# Refining an antibody against a bacterial glutaredoxin

The target is a glutaredoxin family protein from Actinomycetota, possibly one domain of a longer chain. The antibody Fv binds, in the model, across a helix and the neighbouring strands and loops.

Target: MDVVDDVVDTREPEIVMYGADWCGDCLRAKSFLNERDIAFAYVDLVAHPEFMAAVMDRNQGARRIPVIVFPDGSHLTEPSNIDLAAKLDEMADAPGSP

Starting antibody: VH: EVQLEESGPELVKPGASVKISCKASGYTFTDAVFNWLRQKPGQGLEWIGWVFDDMTKYNEKFKDKATLTADTSSSIVYMHLSSLTSDDNAVYFCTRRKELVGLEYWGEGTLLTVSS VL: DILMTQTPLSLPVSLGDQASISCRSSQSLLSQTLLTFLEWYLQKPGQSPTLLIYKVSNRASGVPDRFSGSGSGTDFTLKISRVEAEDLGVYYCFQYTFSPSTFGAGTKLEVK

In silico complex, binder last:
């Protein structure tokens, strides 16, 4: 019996970024995460402009990108690299955090 | 829980237009993406398009037939179907997409019958 | 437009059997975003469809673990390990990765 088929309900990265390639802050945030080998799923708002709804829902109707959603359900909107680093450090140090 | 209530069945004459509504309820309002689908008698599902606030996307097959609008203040979306013929006989579903998950909430469908 | 080809179109089974339904896309649904919006829906007679599987292999809330999805690229599969009476109906695959979003023609799961 091969149990590999039963293991993964969560093969996707636990971090999700909503962004667009015309957005400089989005490219910078991508580079920050890639340089640190942090896996994330990227929701391309050019290909799926309707997913701007998820951005607006998190920002009281504002269309601010990027939005990065973390496994604990929290998000950062338009974070600096310093903000990203602080959030990642917080998650690495949290007891019981997945 | 989200509930979607479609307007009731429509019986119309050829050449007429109809406006089908879909009201969302049962949850704190947020911006939402609504999709419309068609299912002809005994046939499969076809994607018509989506509406989100003032943005829309259409299957090109339907761009001259259907117009989608949303009234976000009342949580109602509409589909206007024009120049109706018997080829438009079908059940029309509204459904709300949960962003990365899929079409999670469905109306019960609106039966459209075009007859003389 | 991406054509979604389902096989078989009709799948007679005995209750308790394993069932397997194939869905093949005319173009790869892989994208550089690591997200493939390939979904499976069940429509029971006289009812609206319900979501079973999203992003190829994730079970929607409330869906029993006898349902599993797999695949990548152009080839996708829905499996039901032990068919129950409540599983009968028409199964549709659906891709939302590329516009226009497209359904397969459906697979009717029915008792022999």
């Amino acid at each position: 019996m091969d149990v590999v088929d039963d293991v993964v309900d969560t093969r996707e990265p636990e971090i999700v970024m909503y962004g667009a390639d015309w957005c400089g802050d989005c490219l910078r945030a991508k580079s920050f995460l890639n340089e640190r080998d942090i896996a994330f799923a990227y929701v391309d708002l050019v290909a799926h402009p309707e997913f701007m709804a998820a951005v607006m829902d998190r920002n009281q109707g504002a269309r601010r990108i990027p939005v990065i959603v973390f496994p604990d359900g929290s998000h950062l909107t338009e974070p600096s690299n310093i903000d990203l680093a602080a959030k990642l450090d917080e998650m690495a140090d949290a007891p019981g955090s997945p | 829980e989200v509930q979607l209530e479609e307007s009731g069945p429509e019986l119309v004459k050829p050449g007429a237009s109809v406006k089908i509504s879909c009201k969302a309820s049962g949850y704190t309002f947020t911006d939402a993406v609504f999709n419309w689908l068609r299912q002809k008698p005994g046939q499969g599902l076809e994607w018509i398009g989506w509406v989100f606030d003032d943005m829309t996307k259409y299957n090109e097959k339907f761009k001259d037939k259907a117009t989608l609008t949303a009234d976000t203040s009342s949580s109602i979306v509409y589909m206007h179907l024009s120049s109706l013929t018997s080829d438009d006989n079908a059940v029309y579903f509204c459904t709300r997409r949960k962003e990365l998950v899929g079409l999670e909430y469905w109306g019960e469908g609106t039966l459209l019958t075009v007859s003389s | 437009d991406i054509l979604m080809t389902q096989t078989p179109l009709s799948l007679p089974v005995s209750l308790g059997d394993q069932a397997s339904i194939s869905c093949r896309s005319s173009q790869s649904l892989l994208s550089q975003t690591l997200l493939t919006f390939l979904e499976w829906y069940l429509q029971k007679p006289g009812q609206s469809p319900t979501l079973l599987i999203y992003k190829v292999s994730n079970r929607a809330s409330g869906v029993p673990d006898r349902f599993s999805g797999s695949g990548s690229g152009t080839d996708f599969t829905l499996k039901i390990s032990r068919v129950e009476a409540e599983d009968l109906g028409v199964y549709y695959c659906f891709q939302y990765t590329f516009s226009p979003s497209t359904f397969g023609a459906g697979t009717k799961l029915e008792v022999k």

Every structure and change in binding described here comes from computational modelling, not measurement. Residues are numbered sequentially along each chain rather than by an antibody convention.

At the outset, heavy CDR-H2 lies along the target helix from Pro49 to Met56, while CDR-H3 and the light chain surround target Phe51. Heavy Glu99 forms a salt bridge with target Arg58, as does light Lys55 with target Glu12. This design is the first lead.

## Round 1

Four mutations come together: heavy phenylalanine 52 to tryptophan, lysine 98 to serine and leucine 100 to threonine, plus light tyrosine 96 to phenylalanine. Heavy Phe52 rests on target Met52, Ala53 and Met56, Leu100 touches target Val43 and Phe51, and Lys98 has no stable partner. Light Tyr96 contacts target His48, Glu50 and Phe51, hydrogen-bonding to the glutamate.

The set is predicted to hurt binding badly, and no reliable complex emerges. A smaller, more polar residue at heavy 100 may weaken the hydrophobic contact, but the four effects cannot be separated.

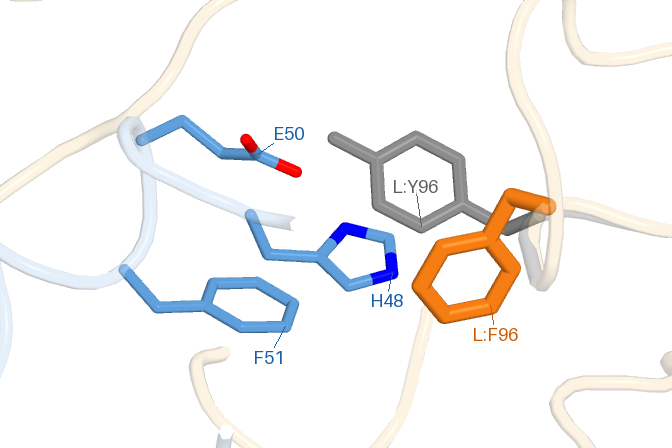
Light tyrosine 96 to phenylalanine, overlaid on the earlier pose, with the old side chain gray, the new one orange and target His48, Glu50 and Phe51 blue. The close-ups each come from a single predicted structure, whose polar contacts are dashed; the discussion ignores those that don't recur across predictions.

## Round 2

The mutation is light leucine 30 to tyrosine, at a CDR-L1 position with no persistent target contact.

Modelling places it above the current lead, and it is carried forward. The tyrosine finds no lasting partner either, and heavy Glu99 now sits near target Asp57, a like charge. These contacts do not explain the gain.

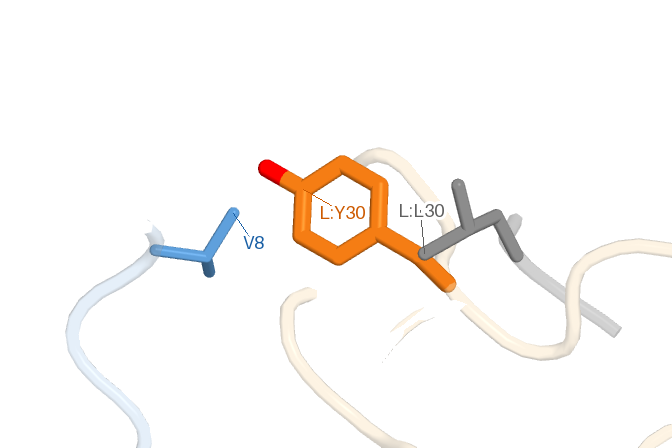
Light leucine 30 to tyrosine, shown with target Val8.

## Round 3

In light CDR-L3, tyrosine 96 to phenylalanine is paired with threonine 97 to phenylalanine. Tyr96 hydrogen-bonds to target Glu50 and touches His48 and Phe51, while the Thr97 backbone bonds to target His48.

Predicted affinity sinks below the current lead's. Light Phe96 keeps only target Phe51, and light Phe97 merely grazes His48. Losing both hydrogen bonds is a plausible cause.

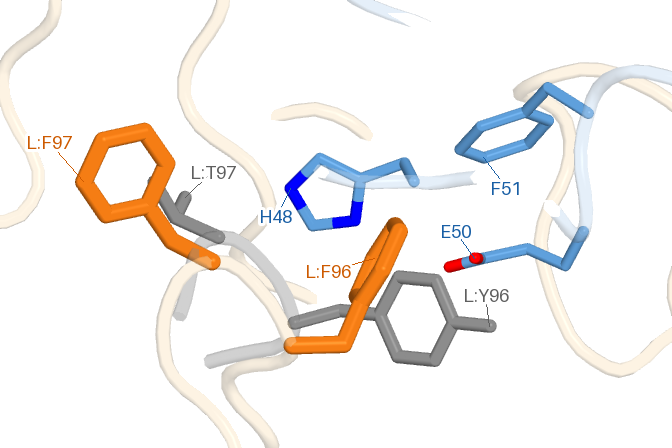
Light tyrosine 96 and threonine 97, each changed to phenylalanine, beside target His48, Glu50 and Phe51.

## Round 4

Light tyrosine 30 to leucine restores the original residue at a position without steady contacts. With it comes light tyrosine 96 to aspartate, replacing the ring that meets target His48, Glu50 and Phe51.

The pair is expected to hurt binding severely. The ring's contacts vanish and light Asp96 puts a negative charge beside target Glu50. Repulsion and lost packing probably add to the cost of undoing round 2.

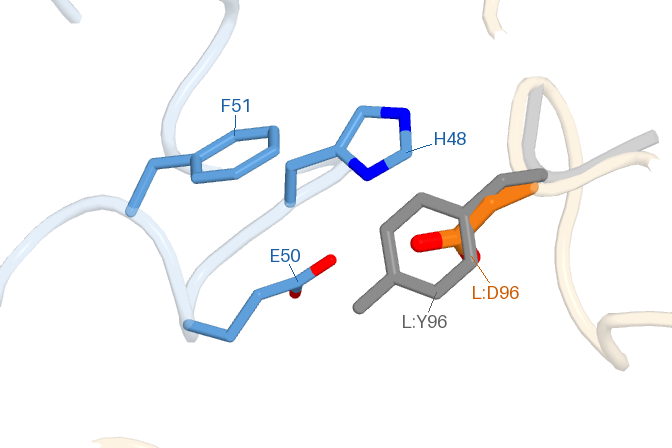
Light tyrosine 96 to aspartate, with target His48, Glu50 and Phe51.

## Round 5

Light threonine 97 to lysine alters the residue whose backbone hydrogen-bonds to target His48.

The calculation puts this variant below the current lead. The bond disappears and light Tyr96 also loses His48, a cost that a new salt bridge from heavy Asp54 to target Arg63 does not offset. Lysine here and phenylalanine in round 3 both break a backbone bond, suggesting that large side chains displace the loop.

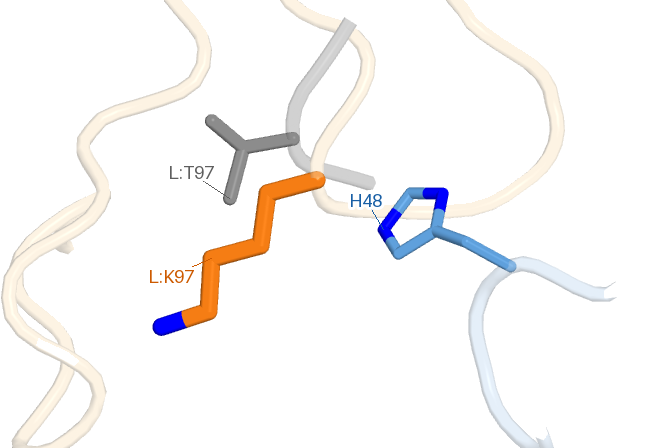
Light threonine 97 to lysine, near target His48.

## Round 6

Heavy arginine 97 to glycine joins light threonine 33 to leucine, phenylalanine 37 to tyrosine and lysine 55 to tyrosine. Heavy Arg97 and light Phe37 touch target Phe51, light Thr33 pairs backbone to backbone with target Tyr42, and light Lys55 bridges to target Glu12.

Computed affinity falls far below the current lead's, and the model cannot place the antibody with confidence. Removing a salt bridge while disturbing the surroundings of Phe51 may be too much at once.

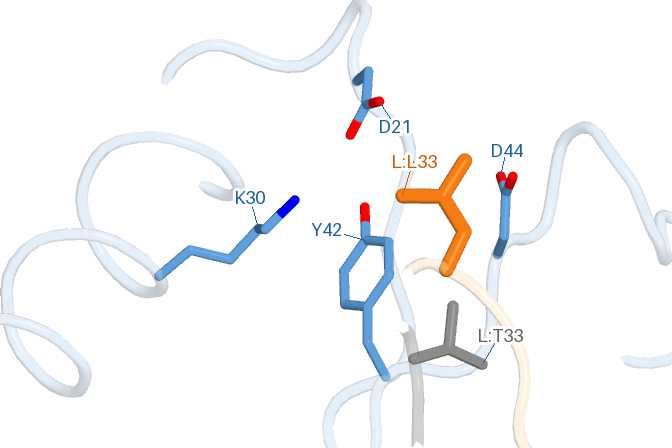
Light threonine 33 to leucine, overlaid on the earlier pose, with target Asp21, Lys30, Tyr42 and Asp44.

## Round 7

The heavy chain takes phenylalanine 52 to isoleucine and arginine 97 to isoleucine. In the current lead, Phe52 spans target Glu50, Met52 and Ala53, and Arg97 leans against target Phe51.

The change is predicted to hurt binding. Heavy Ile52 retains only Ala53, Ile97 hardly reaches Phe51, and heavy Met55 loses target Pro49. The short, branched side chains probably cover the helix less well.

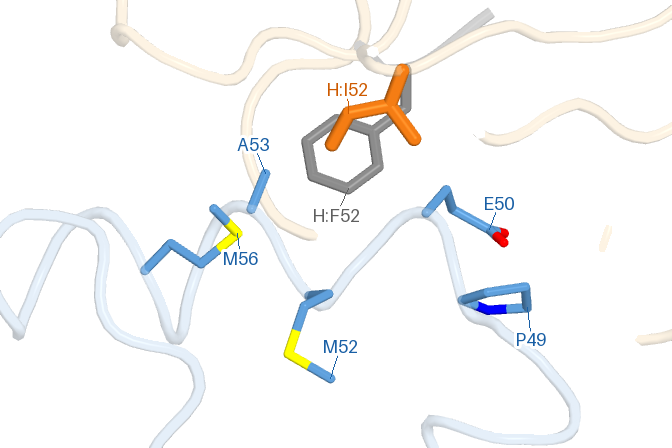
Heavy phenylalanine 52 to isoleucine, with target Pro49, Glu50, Met52, Ala53 and Met56.

## Round 8

Light serine 57 to threonine adds a methyl group in CDR-L2, where the serine just brushes target Thr10.

The model rates it about level with the current lead, which stays. The threonine makes no consistent contact, so little seems to depend on this position.

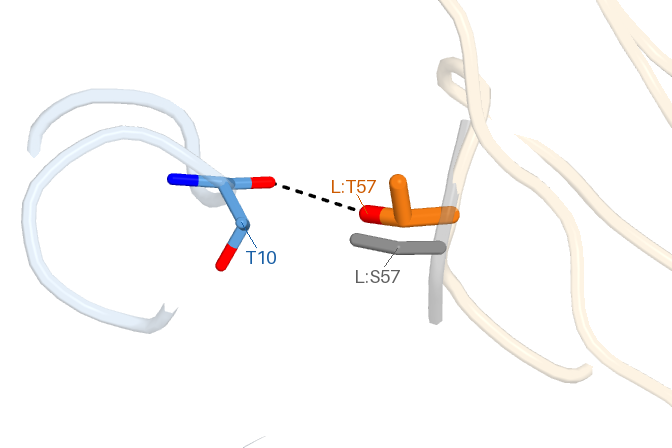
Light serine 57 to threonine, shown with target Thr10.

## Round 9

Heavy CDR-H3 receives arginine 97 to proline and leucine 100 to phenylalanine. Both original residues touch target Phe51, and the leucine also meets target Val43.

Expected affinity drops far below the current lead's, with no trustworthy arrangement for the complex. Proline may distort the loop, or the ring may not fit where leucine does.

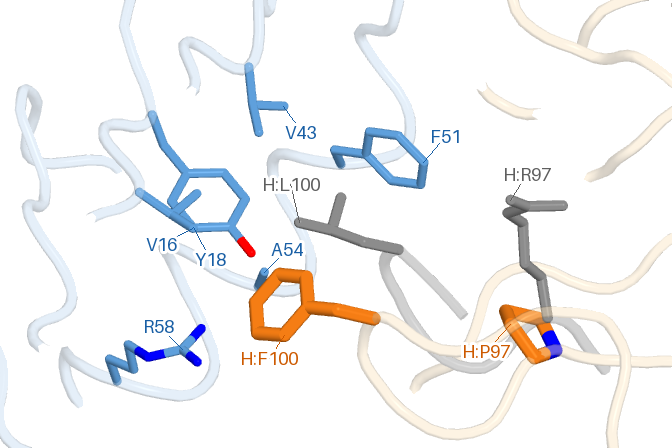
Heavy arginine 97 to proline and leucine 100 to phenylalanine, overlaid on the earlier pose, with target Val16, Tyr18, Val43, Phe51, Ala54 and Arg58.

## Round 10

The light chain takes tyrosine 30 to glycine and threonine 97 to proline. Tyr30 has no regular target partner, whereas the Thr97 backbone bonds to target His48.

Predicted binding suffers greatly, and the docking becomes uncertain. Glycine could loosen CDR-L1, and proline could bend CDR-L3 away from His48.

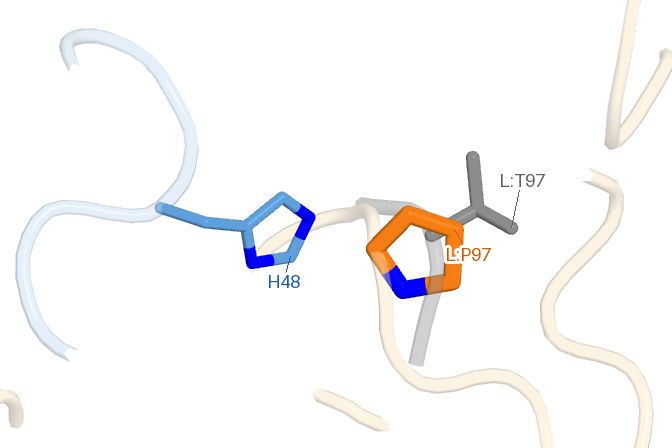
Light threonine 97 to proline, overlaid on the earlier pose, near target His48.

## Round 11

Heavy CDR-H1 receives threonine 28 to serine and aspartate 31 to isoleucine. Thr28 makes no sustained contact, and Asp31 lies against target Met56.

Modelling ranks the pair above the current lead, and both are kept. Heavy Ser28 stays unengaged, while Ile31 touches Met56. A hydrocarbon side chain should suit methionine better, and it removes a charge that approached target Asp57 in rounds 3 and 5. That makes isoleucine the likelier contributor, though it is not tested alone.

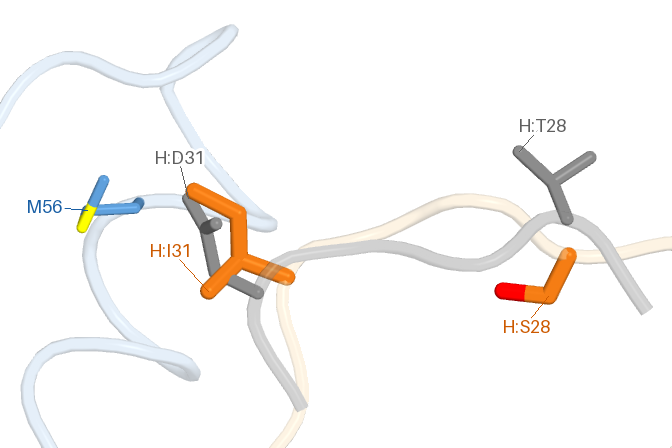
Heavy threonine 28 to serine and aspartate 31 to isoleucine, with target Met56.

## Round 12

Heavy phenylalanine 52 to methionine and glutamate 104 to glycine accompany light phenylalanine 37 to leucine and tyrosine 96 to phenylalanine. Heavy Phe52 covers target Glu50, Met52, Ala53 and Met56, while Glu104 has no fixed partner. Both light residues touch target Phe51, and Tyr96 also meets His48 and bonds to Glu50.

Predicted affinity rises above the current lead's, so all four are carried forward. The pose shifts. Heavy Met52 keeps target Met52, Ala53 and Met56, and light Leu37 and Phe96 both hold Phe51. Heavy Leu100 gains target Val16, heavy Asp54 bridges to target Arg63, and light Thr33 pairs with the backbone of target Asp44.

These gains appear to outweigh the losses, which include heavy Arg97's packing on Phe51 and heavy Glu99's bond to target Tyr18. No single mutation can be credited, but the light Tyr96 hydroxyl is evidently dispensable in this setting.

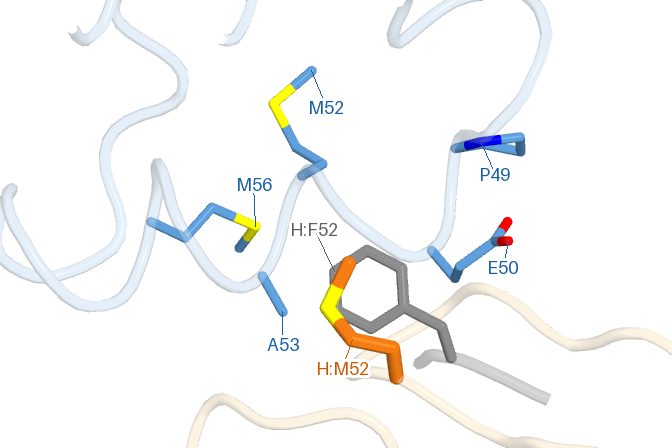
Heavy phenylalanine 52 to methionine, with target Pro49, Glu50, Met52, Ala53 and Met56.

## Round 13

Heavy isoleucine 31 to phenylalanine enlarges a residue now touching target Ala53, Met56 and Asp57.

The change is computed to be roughly neutral, and isoleucine stays. The new residue trades Ala53 for target Gly61, and its backbone hydrogen-bonds to Asp57. Either hydrophobic shape seems acceptable here.

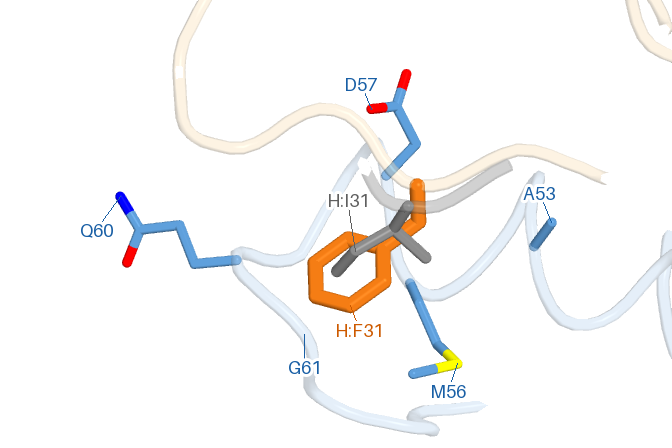
Heavy isoleucine 31 to phenylalanine, with target Ala53, Met56, Asp57, Gln60 and Gly61.

## Round 14

Heavy isoleucine 31 to aspartate and leucine 100 to threonine come with light leucine 34 to alanine and threonine 36 to asparagine. Heavy Ile31 meets target Ala53, Met56 and Asp57, and heavy Leu100 meets target Val16, Val43 and Phe51. Light Leu34 touches target Val43, His48 and Phe51, while Thr36 has no steady contact.

The prediction lands far below the current lead and yields no dependable pose. Shrinking both leucines probably strips cover from Val43 and Phe51, and the aspartate returns a negative charge near Asp57.

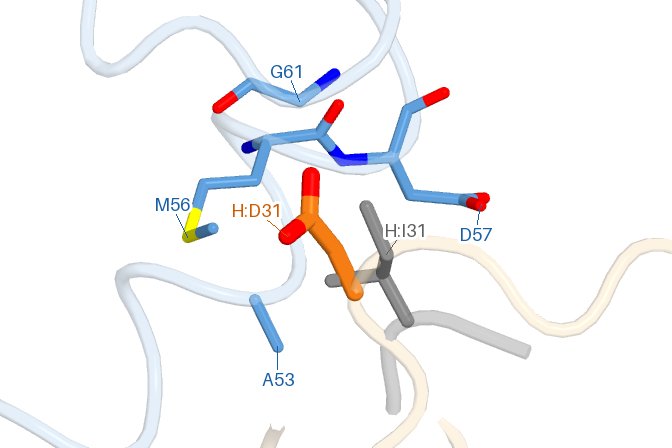
Heavy isoleucine 31 to aspartate, overlaid on the earlier pose, with target Ala53, Met56, Asp57 and Gly61.

## Round 15

The heavy chain takes phenylalanine 29 to arginine, aspartate 54 to lysine, methionine 55 to phenylalanine and arginine 97 to phenylalanine. Phe29 skims target Asp57, Asp54 bridges to target Arg63, Met55 touches target Pro49, and Arg97 grazes target Phe51.

Modelled affinity sinks well below the current lead's, a large loss. The pose moves, with light Thr33 slipping from target Asp44 back to Tyr42. Heavy Arg29 and Lys54 find no partners, Phe55 meets Arg63, and Phe97 still only grazes Phe51. The lost salt bridge may contribute, as may putting a charge at heavy 29, which usually supports CDR-H1 from within.

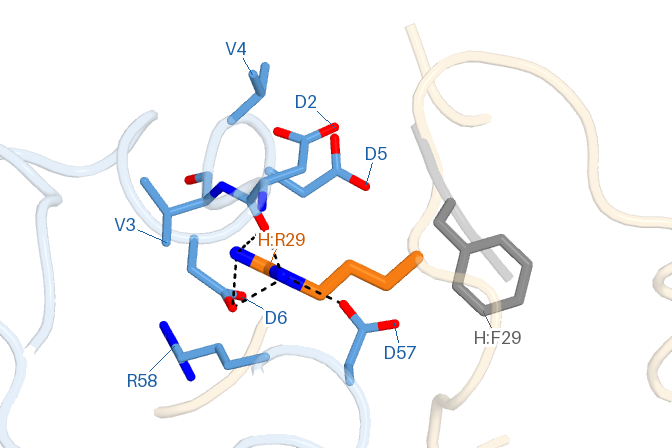
Heavy phenylalanine 29 to arginine, with the old antibody overlaid on the new pose, showing target Asp2 through Asp6, Asp57 and Arg58.

## Round 16

The light chain receives leucine 35 to proline and tyrosine 54 to phenylalanine. Leu35 contacts target Ala41, while Tyr54, in the framework, has no lasting contact.

The pair is predicted to help binding and becomes the current lead. The pose shifts again. Light Pro35 only skims target Ala41, Tyr42 and Val43, but light Phe54 settles against target Thr10 and Pro13. Heavy Lys98, heavy Val101 and light Ser61 also engage Thr10. The gain plausibly comes from this added surface, though either mutation could drive the movement.

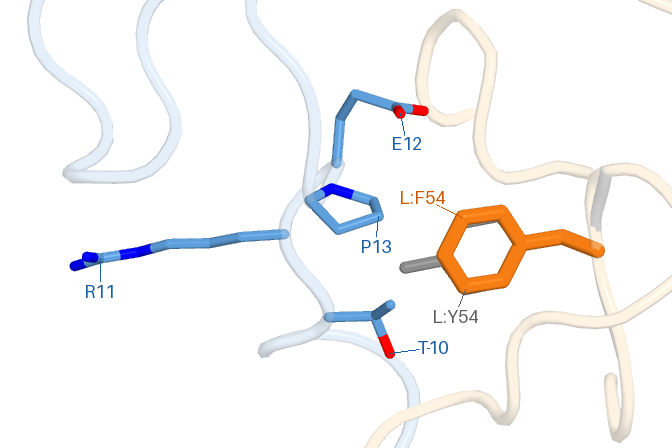
Light tyrosine 54 to phenylalanine, with the old antibody overlaid on the new pose, showing target Thr10, Arg11, Glu12 and Pro13.

## Round 17

Heavy lysine 98 to leucine replaces a side chain that now hydrogen-bonds to the backbone of target Val8 and Thr10.

The model places it about level with the current lead, so lysine stays. Leucine lies against target Asp9 and Thr10, and that packing may make up for the lost bonds.

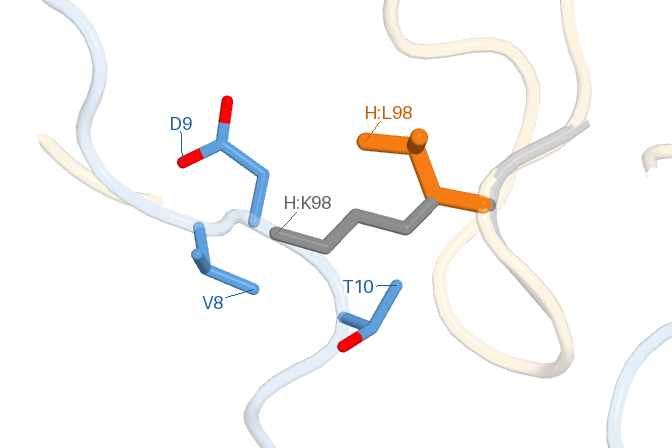
Heavy lysine 98 to leucine, with target Val8, Asp9 and Thr10.

## What the target favors

The best design comes from round 16 and is predicted to bind far better than the starting antibody, through a confidently modelled interface. It carries heavy Ser28, Ile31, Met52 and Gly104, and light Tyr30, Pro35, Leu37, Phe54 and Phe96.

Final antibody: VH: EVQLEESGPELVKPGASVKISCKASGYSFTIAVFNWLRQKPGQGLEWIGWVMDDMTKYNEKFKDKATLTADTSSSIVYMHLSSLTSDDNAVYFCTRRKELVGLGYWGEGTLLTVSS VL: DILMTQTPLSLPVSLGDQASISCRSSQSLYSQTLPTLLEWYLQKPGQSPTLLIFKVSNRASGVPDRFSGSGSGTDFTLKISRVEAEDLGVYYCFQFTFSPSTFGAGTKLEVK

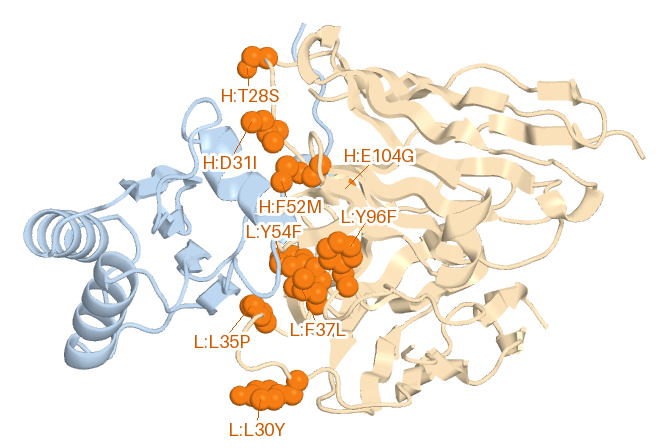
The final complex, with the target pale blue, the antibody pale orange and side chains that differ from the start as orange spheres.

The predictions favor hydrophobic cover over target Phe51 and Val43. Heavy Leu100 and light Leu34 reach both, while light Leu37 and Phe96 add to the packing around Phe51. Along the helix, target Ala53 and Met56 suit isoleucine or phenylalanine at heavy 31 and a far-reaching nonpolar residue, such as methionine, at heavy 52. Near the target's N-terminus, light Phe54 and heavy Val101 cover Thr10, and heavy 98 accepts lysine or leucine.

Polar contacts frame this core. Heavy Glu99 pairs with target Arg58, light Lys55 with target Glu12 and Glu14, and light Thr33 with target His48 and the Asp44 backbone.

The models argue against acidic residues facing target Glu50 or Asp57, and against bulky side chains or proline at light 97. Every variant that replaces heavy Arg97 or Leu100 also fares worse in prediction. Those mutations always come with others, so the evidence is indirect, but it favors leaving both in place.